# Side-chain replacements in a nanobody against F420-dependent glucose-6-phosphate dehydrogenase

The target is bacterial F420-dependent glucose-6-phosphate dehydrogenase.

Target sequence: MGRSLGDIDRMIEIKISYDTDAGLALENTRFWAPLSLTAEQKHSITDPIEMEAAADALPIEQIAKRWIVASDPDQAVEQIKPYVDAGLNHLVFHAPGHDQRRFLDLFARDLAPRLRAL

Starting nanobody, numbered sequentially: QVQLVESGGGPVEAGGSLRLSCAASGRTSSIALMAWFRQAPGKEREFLSVLRWRSGTTSIADSVKGRFTMSRDPAKITVYLQMNGLKPEDTAVYYCAASRFSFGFGEDNEKIYGDWGQGTQVTVSS

Here is the predicted structure of the unmutated complex.
Amino acid sequence: MGRSLGDIDRMIEIKISYDTDAGLALENTRFWAPLSLTAEQKHSITDPIEMEAAADALPIEQIAKRWIVASDPDQAVEQIKPYVDAGLNHLVFHAPGHDQRRFLDLFARDLAPRLRAL
Amino acid sequence: QVQLVESGGGPVEAGGSLRLSCAASGRTSSIALMAWFRQAPGKEREFLSVLRWRSGTTSIADSVKGRFTMSRDPAKITVYLQMNGLKPEDTAVYYCAASRFSFGFGEDNEKIYGDWGQGTQVTVSS
Repeated sequence: MGRSLGDIDRMIEIKISYDTDAGLALENTRFWAPLSLTAEQKHSITDPIEMEAAADALPIEQIAKRWIVASDPDQAVEQIKPYVDAGLNHLVFHAPGHDQRRFLDLFARDLAPRLRAL
Repeated sequence: QVQLVESGGGPVEAGGSLRLSCAASGRTSSIALMAWFRQAPGKEREFLSVLRWRSGTTSIADSVKGRFTMSRDPAKITVYLQMNGLKPEDTAVYYCAASRFSFGFGEDNEKIYGDWGQGTQVTVSS
């Protein structure tokens, strides 16, 4: 998940749910549950209420597969490192939770220094 | 890593204009954002503007909107801050900053910027 195609180049979107609370790191992915619906479900379900209900029914482990889910900063960075090693120019982080301020503070404290050292 | 060098500061009369430049060198292909900040004596560092390198779009802080504009020269990997209608309260050290990371939010947070210039002094006399 999240692997670069090489020269789409300059930028890649990295889906990451990082929080020192492992439960929050996992639970935050549910906000984006509709991304984990099958292509057929996304194509055939046009009613927003029906789509929300289908997404709500998904097991959390299926939702979380689309995300780097981590509560250990070294494990998070280990999963990001292949993108850095591939020479990608811009890392665009997409975080799933509602508390963007909390995510940015944790990212800046725990992940950014490690990523800069790579 | 990216080296950033600001220029174009100096004394200016109130009501005047200056254009600051920030030239980037080094691993410039990794730049996602370039931003201008300033710090007046005894005050916290203040976000002024950001340019998103891939799209070329910019955002300007409300406190200077209408007076300051940010632009770039992609051929030189240089950004500019055009400052019009300068006031004594604009007196500050002006900093250029760059980030490899973007989030679609929080671009005014200085903590996301990993590379900083040394700053250039702007002094606005009354």

All structures and effects on binding described here come from computation, not experiment.

## CDR1 and the core of CDR3

Round 1 makes the nanobody replacements S30->G, R100->L and G104->S. S30 grazes target N89 and H90, R100 brushes target V84 and L88 through L91, and G104 has no stable contact. The combination is expected to enhance affinity greatly and becomes the current lead.

The nanobody repositions, and its CDR1 backbone now hydrogen-bonds to target N89. G30 remains peripheral, L100 rests on target R116, and S104 hydrogen-bonds to target H94 and the F93 backbone. Bonding along this target strand plausibly helps, although no replacement can be credited individually.

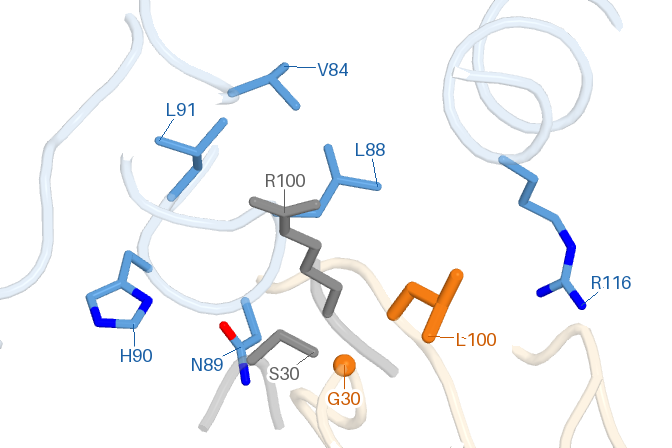
R100->L and S30->G near target N89, H90 and R116, with old side chains gray, new ones orange and target residues blue. Throughout, dashed lines are the polar contacts of just the one model drawn; a bond that most other predictions lack is treated as absent in the text.

Round 2 tries S102->I, where serine touches target V92 and pairs with the F93 backbone. A large reduction in affinity is expected. Isoleucine keeps both contacts and adds a backbone bond to target L91, but nanobody I31 and R54 lose hydrogen bonds. A branched side chain may be hard to accommodate without disturbing neighboring loops.

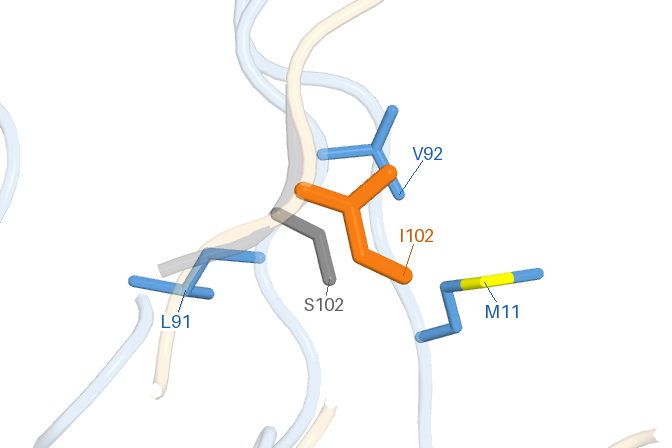
S102->I beside target M11, L91 and V92.

Round 3 combines L100->F, F103->M and F105->Y. L100 touches target R116, nanobody F103 nestles among target F93, F103, L104 and F107, and F105 covers target A95, Q100, F103 and L104. Affinity is expected to fall sharply. In a shifted pose, F100 leaves target R116, M103 loses target L104, and Y105 keeps the old contacts. Poorer nonpolar packing is a possible cause.

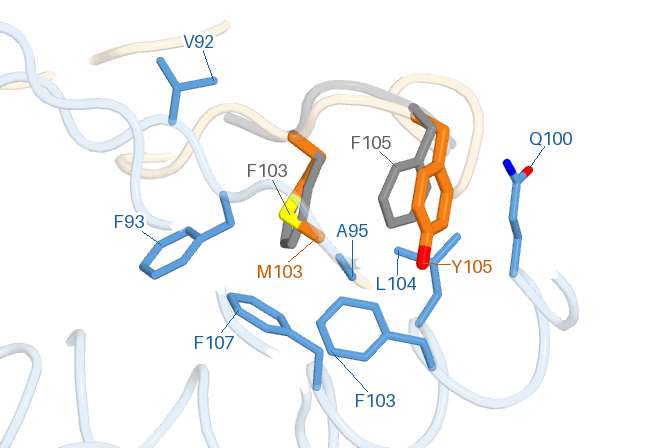
F103->M and F105->Y against target F93, Q100, F103, L104 and F107.

Round 4 tests D115->F at an aspartate that forms a salt bridge with target R116. This is expected to reduce affinity substantially. The ring lies against the arginine but cannot balance its charge, which suggests that the ion pair matters.

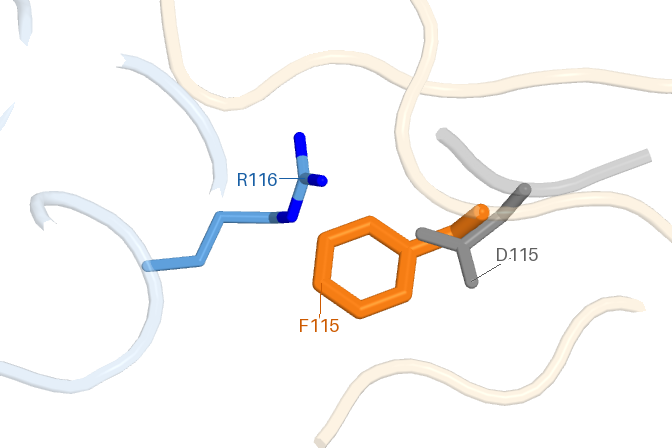
D115->F next to target R116.

Round 5 introduces I31->L, F101->Q and F105->L. The I31 backbone bonds to target N89, F101 sits among target L88, F93, F107, A112, L115 and R116, and F105 covers the patch around target Q100. Much lower affinity is expected. The pose moves, L31 disengages, Q101 retains only target F93, and L105 only target Q100. A polar amide probably suits the greasy pocket poorly, though all three replacements could contribute.

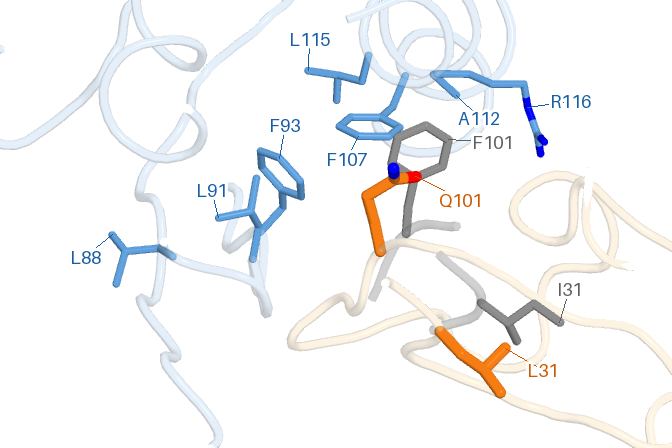
F101->Q and I31->L, shown with target L88, F93, F107, A112 and L115.

## The CDR3 flank and the hydrophobic patch

Round 6 brings together L100->S, N109->P and K111->L. The original residues respectively touch target R116, touch target L104 and form a salt bridge with target D105. The set is expected to reduce affinity considerably. As the pose changes, S100 leaves target R116, P109 stays on L104, and L111 trades the salt bridge for contact with target A108. Lost packing, lost charge pairing or proline's rigidity could each be responsible.

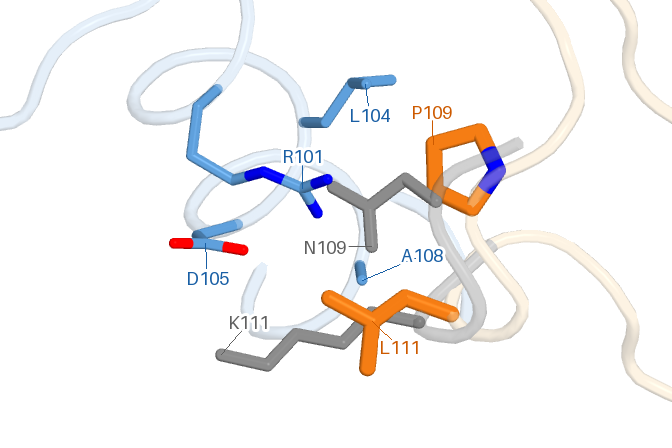
K111->L and N109->P near target R101, L104, D105 and A108.

Round 7 makes F103->H in the nanobody, replacing the ring held by target F93, F103, L104 and F107. Expected affinity drops steeply. Histidine loses target F103 and the pose shifts. Its smaller, polar ring is probably a poor match for this nonpolar cluster.

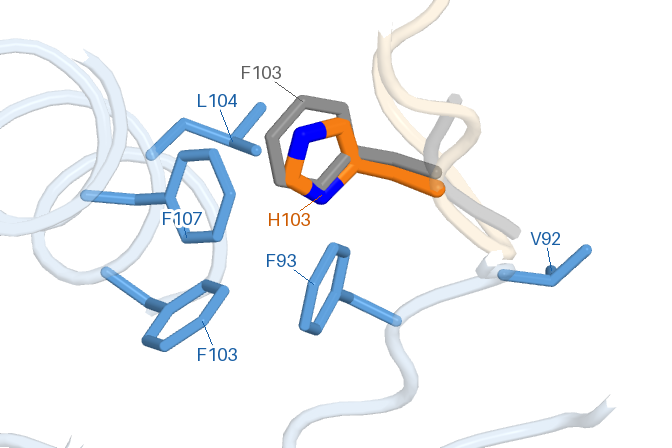
Nanobody F103->H among target F93, F103, L104 and F107.

Round 8 applies S29->G, A32->V and F105->I. S29 and A32 both contact target N89, while F105 spans target A95, Q100, F103 and L104. Affinity is expected to stay about the same, so the current lead is retained. In the altered pose, G29 bonds to the backbone of target R3, V32 meets target H90, and I105 touches only target Q100. The new contacts may offset the losses, and neither the N89 contacts nor the ring at 105 appears indispensable.

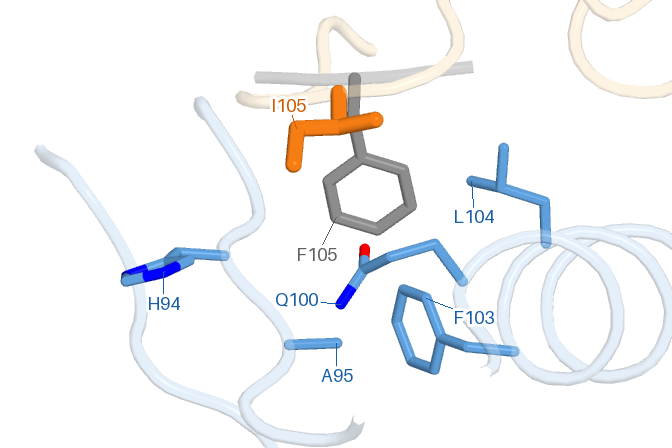
F105->I near target A95, Q100, F103 and L104.

## CDR1 and the target strand

Round 9 isolates I31->L, at a residue that bonds to target N89 through its backbone. Even alone, it is expected to reduce affinity greatly. L31 makes no lasting contact, and nanobody S29 and A32 also release target N89. Isoleucine may support the loop's shape, but the contacts do not explain so large an effect, since round 8 tolerates similar losses.

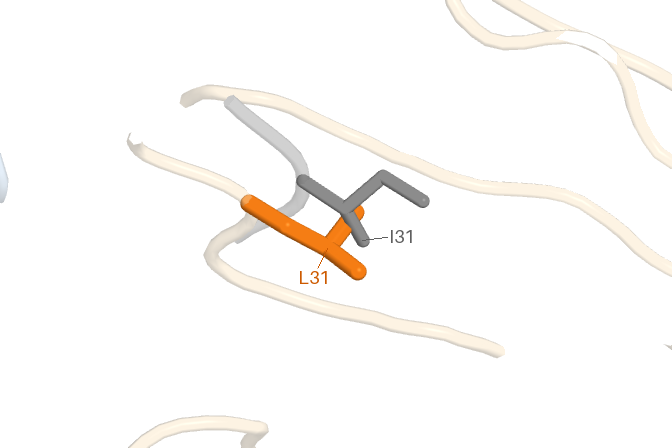
I31->L, with no target residue near enough to be shown.

Round 10 combines S102->L, S104->T and N109->M. Both serines pair with the backbone of target F93, S104 also hydrogen-bonds to target H94, and N109 touches target L104. A marked loss of affinity is expected. L102 reaches target M11 and M109 reaches target R101, but T104 loses the H94 hydrogen bond and the pose moves. Extra bulk along the strand may outweigh the added contacts.

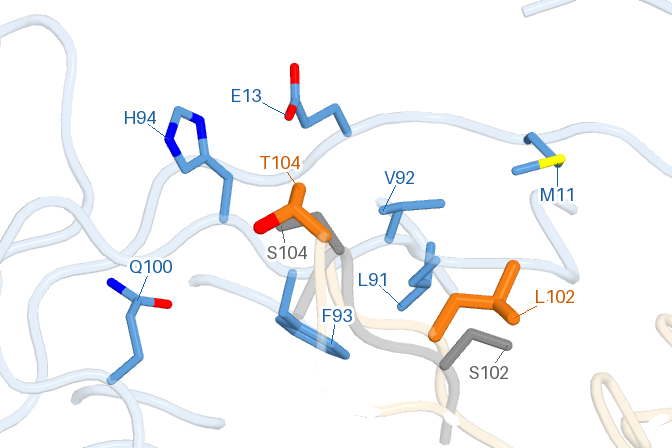
S102->L and S104->T along target L91, V92, F93 and H94.

Round 11 tries F101->Y in the pocket lined by target L88, F93, F107, A112, L115 and R116. The replacement is expected to reduce affinity severely. Tyrosine touches only target L91, F93 and L115, suggesting that the pocket lacks room or a bonding partner for its hydroxyl.

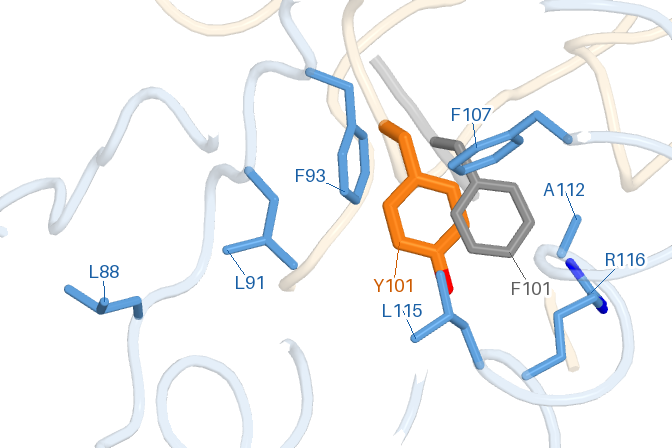
F101->Y with target L88, L91, F93, F107, A112 and L115.

Round 12 tests G30->T, where glycine skims target N89. No appreciable change in affinity is expected, and the current lead stays. Threonine makes the same faint contact, consistent with a tolerant position at the rim.

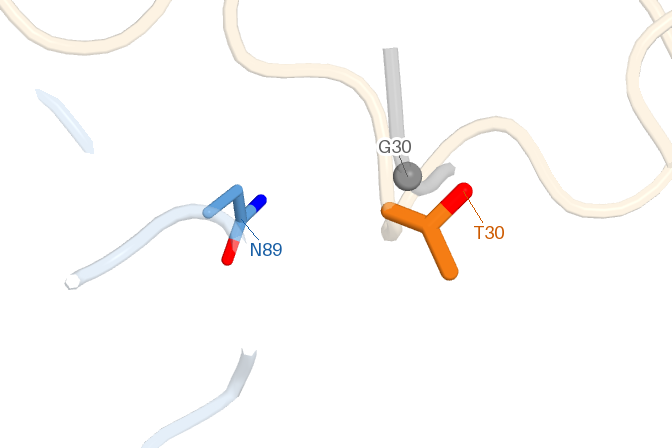
G30->T beside target N89.

## CDR2 and its neighbors

Round 13 makes R54->Y, S102->Y and I112->T. R54 forms a salt bridge with target D9, hydrogen-bonds to H90, and touches M11 and N89. S102 lies along the target strand, and I112 rests on target L104. Together they are expected to reduce affinity. In a new pose, Y54 gives up the salt bridge and H90 hydrogen bond while bonding to target R3, Y102 spreads over target H90 through V92, and T112 hardly reaches L104. The broader strand contact apparently fails to cover the losses.

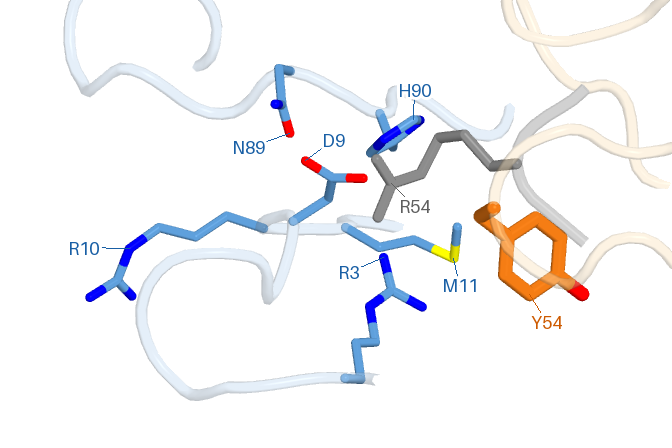
R54->Y near target R3, D9, M11, N89 and H90.

Round 14 makes R54->Y alone, removing the arginine that engages target D9 and H90. Lower affinity is again expected. The pose shifts, and tyrosine bonds to the backbone of target I8 and D9 while merely packing against H90. Arginine's reach and polar tip probably suit this site better.

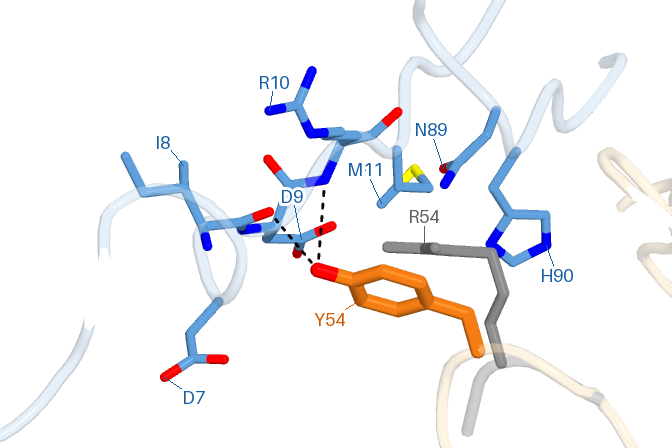
R54->Y beside target I8, D9, R10 and H90.

## The helix face around target D105

Round 15 introduces N109->Y, where asparagine touches only target L104. It is expected to enhance affinity, and this design becomes the current lead. Tyrosine lies across target R101, L104 and D105 and hydrogen-bonds to D105. Nanobody K111 loses its salt bridge to that aspartate, but broad packing combined with a hydrogen bond seems to more than compensate.

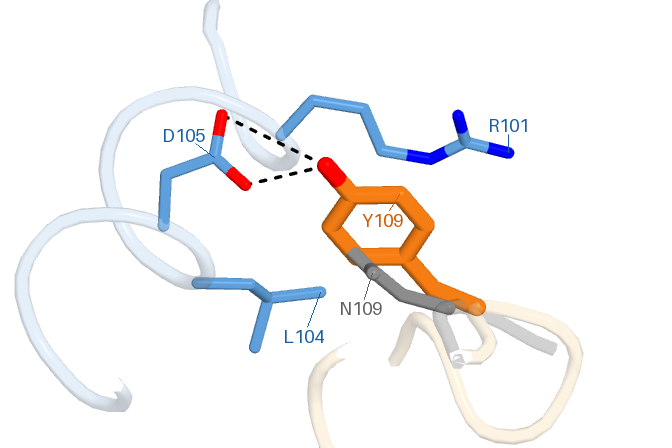
N109->Y against target R101, L104 and D105.

Round 16 follows with Y109->L, replacing the ring that spans target R101, L104 and D105. Affinity is expected to decline sharply. Leucine touches only target R101, although the salt bridge from nanobody K111 returns. Hydrophobicity alone thus seems insufficient here.

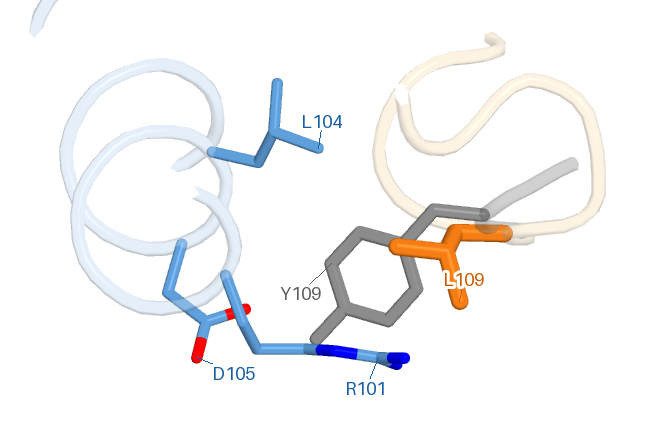
Y109->L near target R101, L104 and D105.

## What the target favors

The best design overall comes from round 15 and carries S30->G, R100->L, G104->S and N109->Y. Its modelled interface is confident, and its expected affinity is far above that of the starting nanobody.

Final sequence: QVQLVESGGGPVEAGGSLRLSCAASGRTSGIALMAWFRQAPGKEREFLSVLRWRSGTTSIADSVKGRFTMSRDPAKITVYLQMNGLKPEDTAVYYCAASLFSFSFGEDYEKIYGDWGQGTQVTVSS

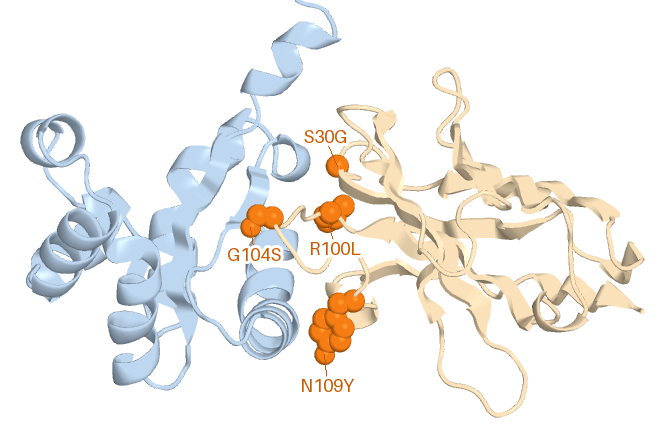
The final complex, with the target pale blue, the nanobody pale orange and side chains that differ from the start as orange spheres.

The predictions favor a CDR3 that alternates nonpolar rings with small residues. Phenylalanines at nanobody 101 and 103 fill the hydrophobic surface around target F93 and F107, while serines at 102 and 104 pair with the target strand. Around this core, they favor nanobody Y109 for packing and hydrogen bonding at target D105, an acidic residue at 115 opposite target R116, arginine at 54 near target H90, and isoleucine at 31. The support for L100 and S104 comes only from combined replacements.

Nanobody position 30 appears tolerant, and 29, 32 and 105 can change in at least one combination. The predictions argue against polar groups at 101 or 103, bulk at 102, and a plain hydrophobic residue at 109 or 115. They also caution against assuming that similar side chains are interchangeable, since I31->L and F101->Y each bring a large expected loss of affinity.